User: How does a small helical binder cover a surface that mixes greasy patches with charged side chains? The target is an ECF-subfamily RNA polymerase sigma-70 factor from Methylobacteriaceae.

Target: MLPAGTPADPDLRECLLGAIPALRAFAHALTDDGARGDDLVQDALLRAWSGADGAGDRDATAWLFTILRARFYAERRQRPRVGPRKREGLRPDPPERRRESVRPDRSETVRFREALRRLPDAQREALILVGGQRFTYGEAAAICGVAVGTLKSRVARARARLAAELERRPPRP

Starting binder: MPEYLKRLEKAIEEFMKDHPEEAKEMVKEHEEYAKEKGINSEDAKKDLLLDLFIYVYFVLELS

Folding the sequences together gives this model.
Amino acid sequence: MLPAGTPADPDLRECLLGAIPALRAFAHALTDDGARGDDLVQDALLRAWSGADGAGDRDATAWLFTILRARFYAERRQRPRVGPRKREGLRPDPPERRRESVRPDRSETVRFREALRRLPDAQREALILVGGQRFTYGEAAAICGVAVGTLKSRVARARARLAAELERRPPRP
Amino acid sequence: MPEYLKRLEKAIEEFMKDHPEEAKEMVKEHEEYAKEKGINSEDAKKDLLLDLFIYVYFVLELS
């Protein structure tokens, strides 16, 4: 017996499955932890799958991102000490592919990743949604549950803070 | 000009060659925004480079 809320609409199922790569990228960027990011993706998909009343393709994708976002903040509230600073156990190693294709950029990629991690959660998510995922300001605001002006302000502050972090002297000369 | 911006510019160039239409769109969006808000061209370029790097970072993470 299928659980109540399993998407009966094949188009909705296809939309949710098609959104998985973008959702993974969002989750990994928010958590800076591949295993935790994948757990969030799985949890969000299960919730969307069992409770989907989504309308239209845009709403289904944004709805899925909304669920994942809600789960991310719920986890943060449960584990206030959980942060990118002190990870236990498995940590994401650099990809095994030839990181060489970005050799000078690999240093900048590491700095960028660290700078992203230092942003407040609200600023980081806004920047990822608009910059990385290229949601409109309106779509990103809906995902975050804030007014468009608030989202725009977060993006502007996120850019300023990211620039300041990237301008800092590296700790090891 | 800050040194990190030169490195970002260089890292972005390869992506821009592979995605010329997306690059043109982002440049146009930033120029229009800067004009609307009265942002000088140097600050607008800084914002553009940051946004381009964010997008490139996401492409690299996916691939």
């Amino acid at each position: 017996m299928l659980p109540a809320g399993t998407p009966a609409d094949p188009d909705l199922r296809e939309c949710l499955l098609g959104a998985i790569p973008a959702l993974r990228a969002f989750a990994h960027a928010l958590t800076d932890d591949g295993a935790r990011g994948d757990d969030l993706v799985q949890d969000a998909l299960l919730r969307a799958w069992s409770g989907a009343d989504g309308a239209g393709d845009r709403d289904a994708t944004a709805w899925l991102f909304t669920i994942l976002r809600a789960r991310f903040y719920a986890e943060r509230r449960q584990r206030p000490r959980v942060g990118p600073r002190k990870r236990e156990g498995l940590r994401p190693d650099p990809p095994e592919r030839r990181r060489e294709s970005v050799r000078p950029d690999r240093s900048e990629t590491v700095r960028f990743r660290e700078a992203l991690r230092r942003l407040p959660d609200a600023q980081r998510e806004a920047l990822i949604l608009v910059g990385g995922q290229r949601f409109t300001y309106g779509e990103a605001a809906a995902i975050c549950g804030v007014a468009v002006g608030t989202l725009k302000s977060r993006v502007a502050r996120a850019r300023a803070r990211l620039a300041a972090e990237l301008e800092r002297r590296p700790p090891r000369p | 000009m800050p040194e990190y911006l030169k490195r970002l510019e260089k890292a972005i160039e390869e992506f821009m060659k592979d995605h010329p239409e997306e690059a043109k769109e982002m440049v146009k969006e930033h120029e229009e925004y800067a004009k609307e808000k009265g942002i000088n061209s140097e600050d607008a370029k800084k914002d553009l480079l940051l946004d381009l790097f964010i997008y490139v970072y996401f492409v690299l993470e996916l691939s």

Expert: It must bury nonpolar surface without stranding charges. This site is mostly helical, with leucines, alanines and a phenylalanine among arginines and glutamates. All structures and outcomes here are computed, with no experiment behind them. Each design carries one binder mutation and is compared with the reference, the best design so far.

User: Does Ala11 to Phe reduce the binder's hold on the target?

Expert: No, the predicted hold is about the same. Either side chain in helix 1 meets the target's Asp105, a charged partner that probably offers a ring little. Ala11 stays.

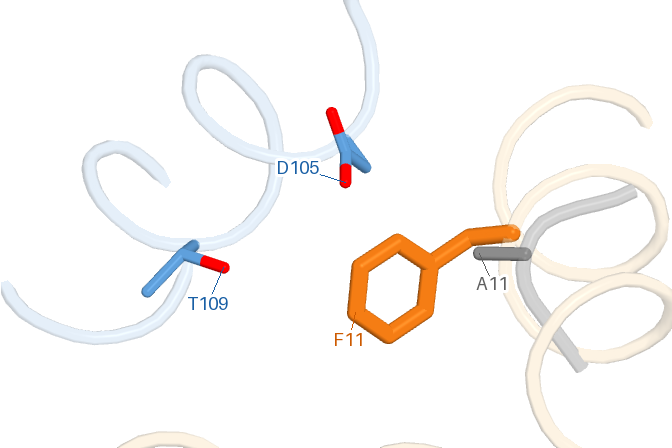
Ala11 to Phe near Asp105 and Thr109, with the old side chain gray, the new one orange and target residues blue. These views use one predicted model apiece and draw its polar contacts as dashes; the discussion ignores those that don't recur across predictions.

User: Does the Met26 to Gln variant hold on as well?

Expert: No, it is predicted to hold less well. Methionine in helix 2 only grazes the target's Arg134, and the variant cannot be placed reliably. So faint a contact hardly explains the loss.

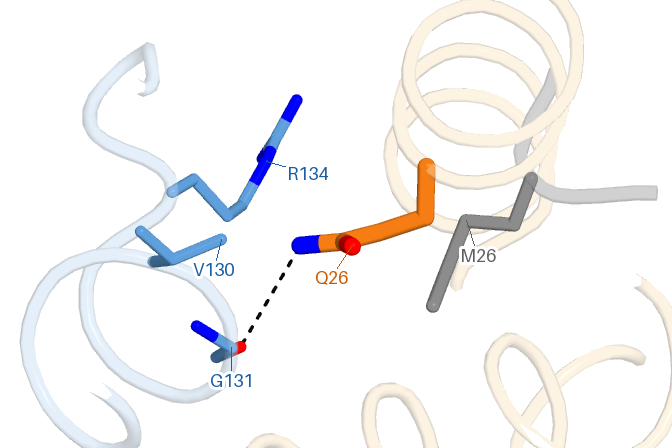
Met26 to Gln near the target's Val130, Gly131 and Arg134.

User: Would you expect Phe58 to Asn to help engagement?

Expert: No, it should hinder it, and the modelled pose becomes uncertain. From helix 3, the ring covers the target's Ala25, Ala29, Ile128 and Gly132, a nonpolar patch that a small amide probably fills poorly.

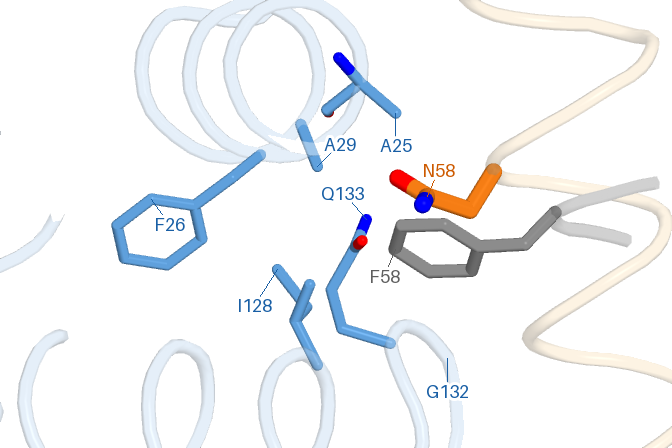
Phe58 to Asn near the target's Ala25, Ala29, Ile128 and Gly132.

User: Rate Leu50 to Met: helps, hurts, or neutral?

Expert: Neutral, by prediction. Leucine in helix 3 rests against the target's Leu162, and methionine also reaches Ala163. Either greasy chain seems adequate, so Leu50 stays.

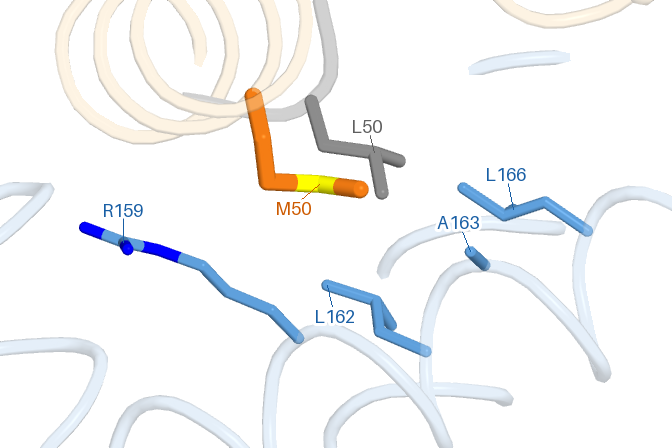
Leu50 to Met near the target's Leu162 and Ala163.

User: Is the Asp51 to Tyr variant predicted to bind less well than the reference?

Expert: Yes, it is predicted to bind much less well. The aspartate in helix 3 forms a salt bridge with the target's Arg159, whereas the variant finds no dependable pose. Lost charge and added bulk may both contribute.

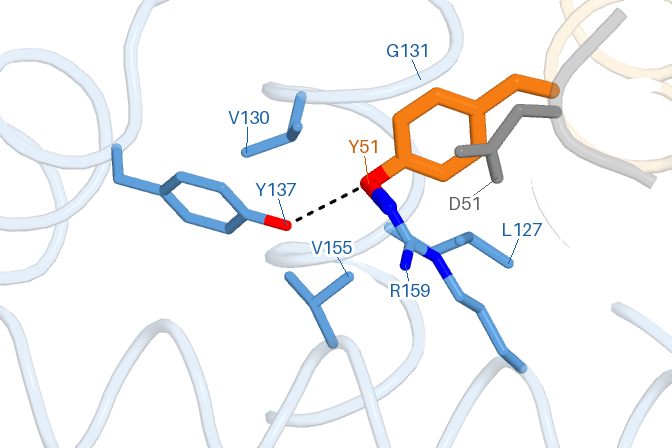
Asp51 to Tyr near the target's Val130, Gly131 and Arg159.

User: Does binding survive Tyr4 to Glu intact?

Expert: No, predicted binding weakens, and the binder's placement is unclear. Tyrosine in helix 1 lies against the target's Leu166 and Glu167. Glutamate presumably replaces that fit poorly, putting negative charge near an acid.

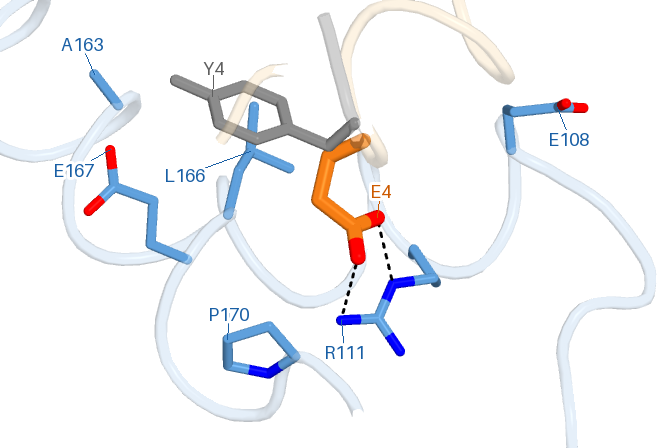
Tyr4 to Glu near the target's Leu166 and Glu167.

User: Does Tyr33 to Phe loosen the hold?

Expert: No, the predicted hold becomes firmer, making this the new reference. Tyrosine in helix 2 has no lasting contact, but phenylalanine settles against the target's Tyr137, Lys152 and Ala156, perhaps because there is no hydroxyl to bury. The binder's Glu22 also gains a salt bridge to Arg134, and its His30 a hydrogen bond to Arg159.

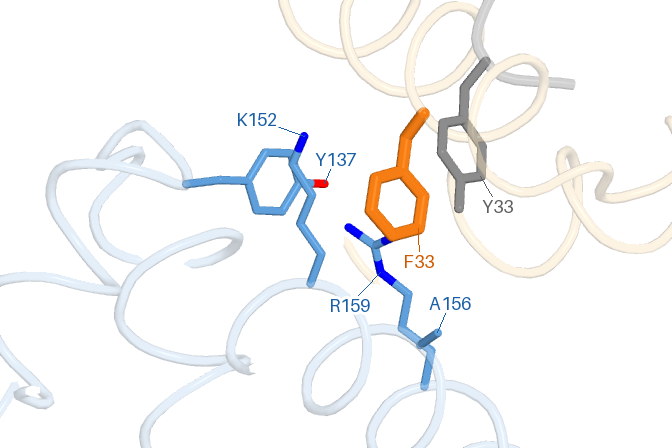
Tyr33 to Phe near the target's Tyr137, Lys152 and Ala156.

User: With Phe58 to Ser, does the binder hold on as well?

Expert: No, the modelled hold is weaker. Serine merely brushes the target's Ala25, Gly132 and Gln133, and new contacts at the binder's tail come with losses along helix 2. As with asparagine, the patch seems to miss the large nonpolar ring.

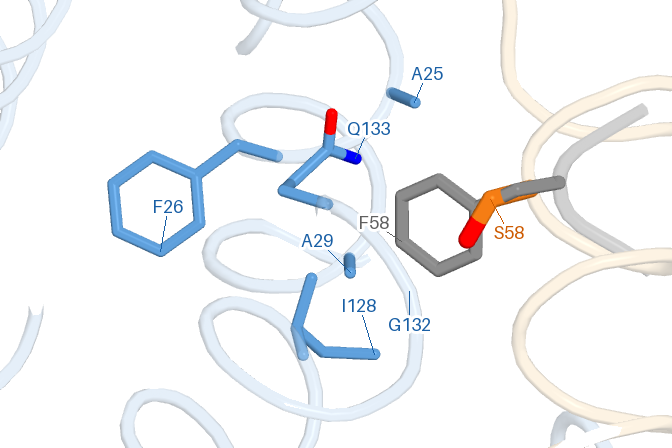
Phe58 to Ser near the target's Ala25, Gly132 and Gln133.

User: Should Lys46 to Arg help the binder engage?

Expert: Yes, the predicted gain is large, and this becomes the reference. Lysine in helix 3 has no consistent partner, while arginine lies against the target's Ala163, and the binder's His30 nestles against Arg159. Arginine's longer reach may help, though these modest contacts explain the size only partly.

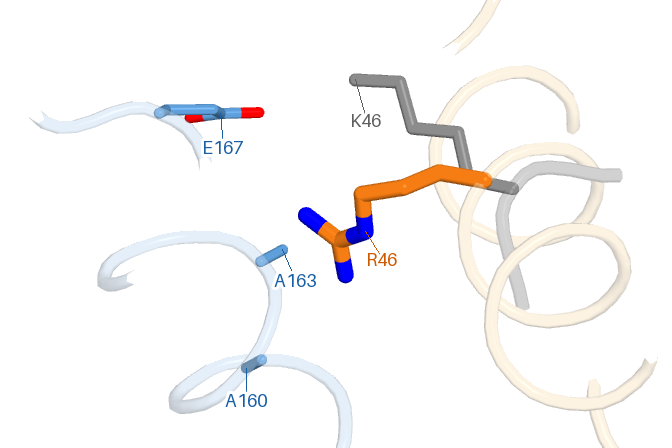
Lys46 to Arg near the target's Ala160, Ala163 and Glu167.

User: How does Tyr4 to Phe rate?

Expert: It hurts predicted binding. The ring keeps the target's Leu166 but trades Glu167 for Glu108 and Arg111, while the binder's His30 loses some contact with Arg159. Together with the glutamate result, this suggests that both ring and hydroxyl matter.

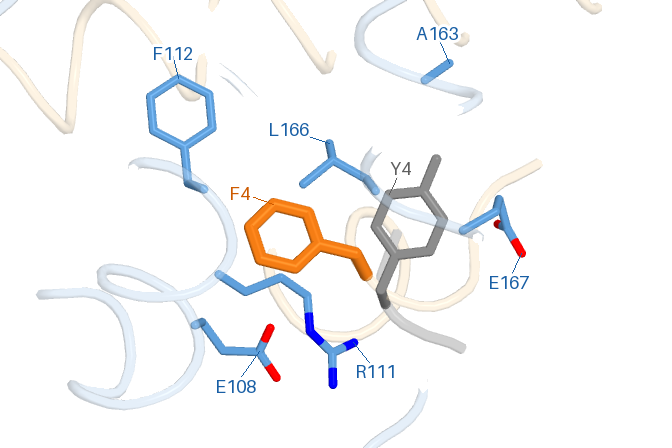
Tyr4 to Phe near the target's Glu108, Arg111, Leu166 and Glu167.

User: Is Glu61 to Leu expected to bind less well?

Expert: No, comparable binding is expected. Glutamate in helix 3 touches the target's Thr109, and leucine finds no regular partner. A new salt bridge from the binder's Glu25 to Arg134 may compensate. Glu61 stays.

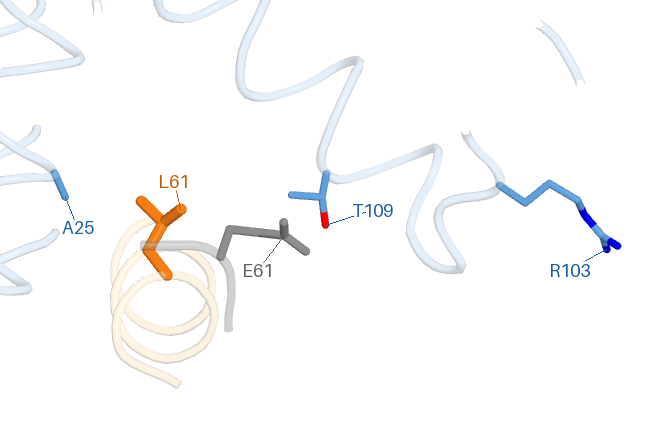
Glu61 to Leu near the target's Ala25, Arg103 and Thr109.

User: Does binding come through Asp47 to Glu intact?

Expert: No, it weakens sharply in the prediction, with no trustworthy pose. Aspartate in helix 3 sits against the target's Arg159. Since the charge is unchanged, the extra length is the likely problem.

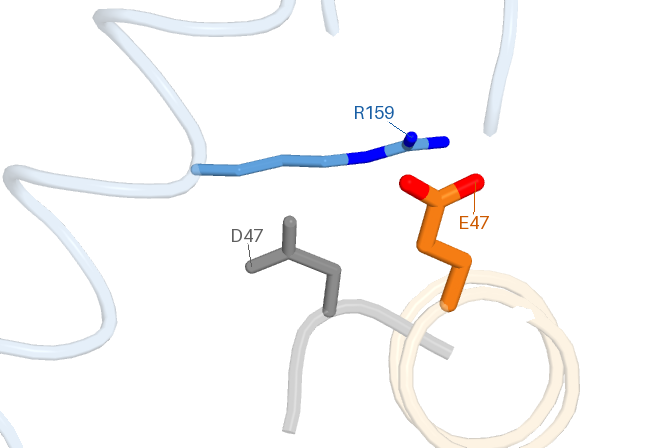
Asp47 to Glu near the target's Arg159.

User: Does Phe53 to Lys reduce the hold?

Expert: Yes, the predicted hold is reduced. Both side chains in helix 3 reach the target's Phe112, but a flexible, charged chain probably partners it less well than a ring. The binder's Tyr4 also loses touch with Glu167.

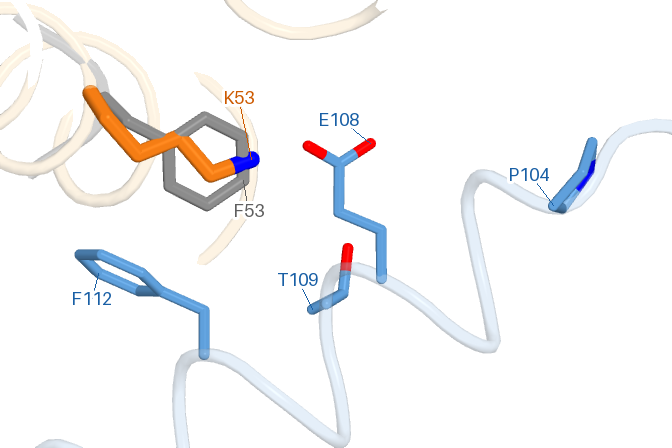
Phe53 to Lys near the target's Glu108, Thr109 and Phe112.

User: Does the Asp51 to Glu variant hold on as well as the reference?

Expert: No, it is computed to hold less well. Glutamate keeps the salt bridge to the target's Arg159 and adds contact with Gly131, but the binder's His30 loses its hydrogen bond to that arginine. Given the tyrosine result too, a short acid seems to fit best.

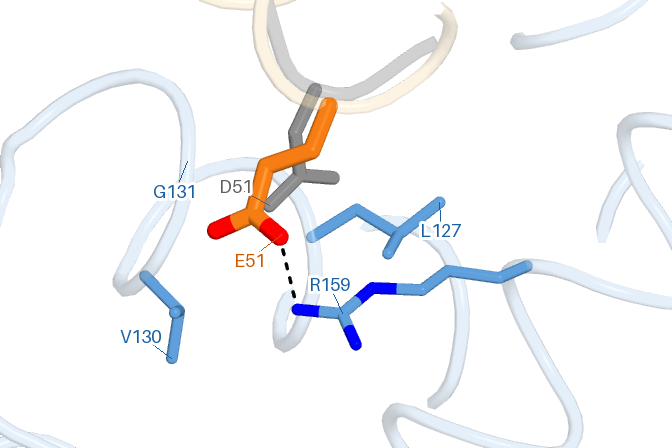
Asp51 to Glu near the target's Gly131 and Arg159.

User: Would you expect Val56 to Tyr to aid engagement?

Expert: Yes, it is predicted to help, and it becomes the reference. Valine in helix 3 makes no stable target contact, and tyrosine only skims the target's Thr109, so the contacts leave the gain unexplained.

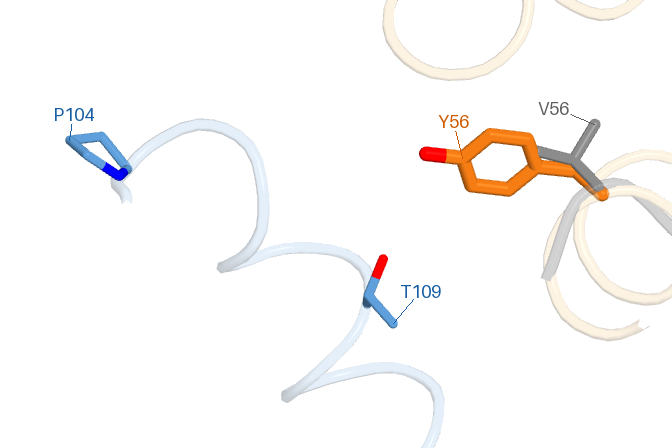
Val56 to Tyr near the target's Pro104 and Thr109.

User: Rate Glu29 to Tyr.

Expert: It hurts predicted binding badly. In helix 2, a salt bridge to the target's Arg134 gives way to a glancing touch on Tyr137. Although the binder's Glu25 picks up Arg134, its Glu36 loses Lys152 and its Phe33 loses Ala156, suggesting that Glu29 helps seat the helix.

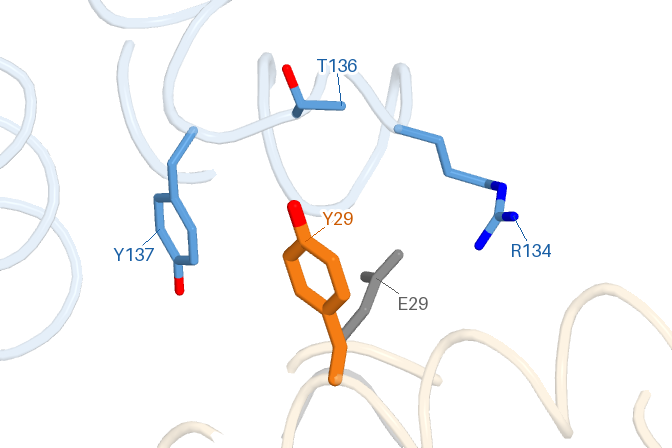
Glu29 to Tyr near the target's Arg134 and Tyr137.

User: Would one expect poorer binding with Phe53 to Met?

Expert: Yes, far poorer binding is predicted. In this reference the ring touches the target's Glu108, Thr109 and Phe112, whereas methionine meets Pro104 and Phe112. The binder's Glu61 and Leu62 lose contacts too. Being nonpolar is apparently not enough.

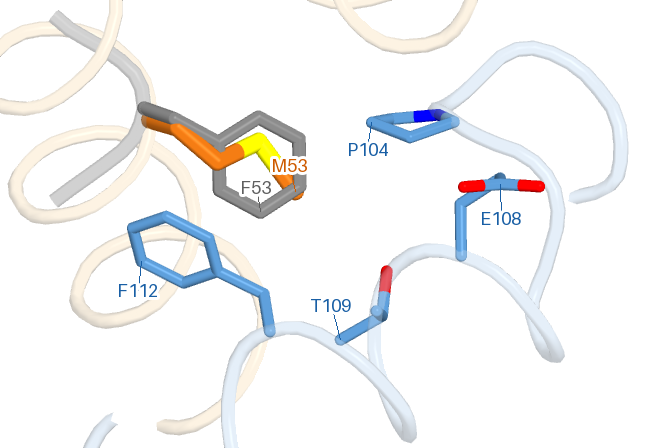
Phe53 to Met near the target's Pro104, Glu108, Thr109 and Phe112.

User: Does binding survive Phe53 to Tyr?

Expert: Yes, predicted binding is essentially intact. Tyrosine stays against the target's Phe112 and hydrogen-bonds to Thr109, while the binder's Arg7 loses some contact with Glu108. Set beside lysine and methionine, this points to a preference for an aromatic ring. Phe53 stays.

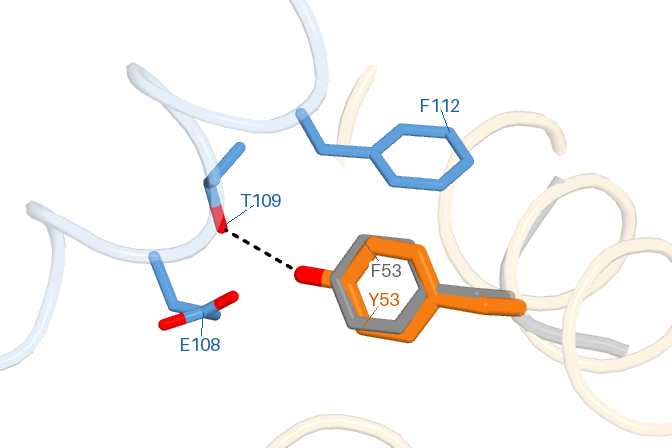
Phe53 to Tyr near the target's Glu108, Thr109 and Phe112.

User: Which design is best overall?

Expert: The one carrying Tyr33 to Phe, Lys46 to Arg and Val56 to Tyr. It is predicted to bind far better than the start, with a confidently modelled interface.

Final binder: MPEYLKRLEKAIEEFMKDHPEEAKEMVKEHEEFAKEKGINSEDAKRDLLLDLFIYYYFVLELS

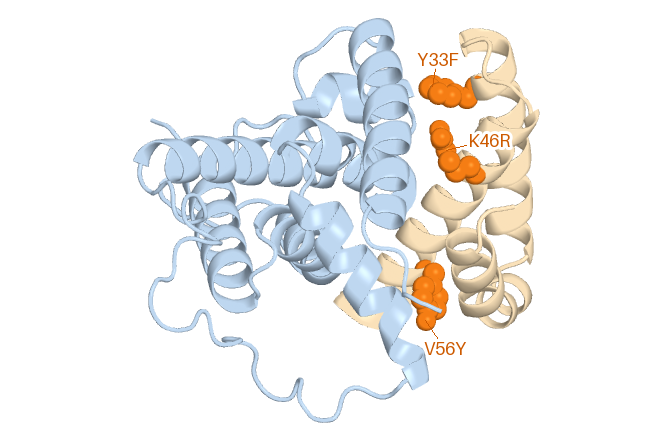
The final complex, with the target pale blue, the binder pale orange and side chains that differ from the start as orange spheres.

User: What does this target want from a binder?

Expert: The predictions favor a nonpolar core along helix 3: an aromatic ring at binder position 53 against the target's Phe112, Phe58 over Ala25 and Ile128, and leucine or methionine at 50 beside Leu162. The binder's Ile54 and Tyr57 also contribute contacts but are untested.

Around that core, they favor short acids at binder positions 47 and 51 by the target's Arg159, Glu29 paired with Arg134, Phe33 against Tyr137 and Ala156, Arg46 reaching Ala163, and Tyr4 against Leu166 and Glu167. Met26 and Tyr56 are preferred for less clear reasons, while positions 11 and 61 tolerate the mutations tried.

They disfavor small polar residues at binder position 58, flexible chains at 53, glutamate or phenylalanine at 4, lengthening either aspartate, and trading the acid at 29 or 51 for tyrosine.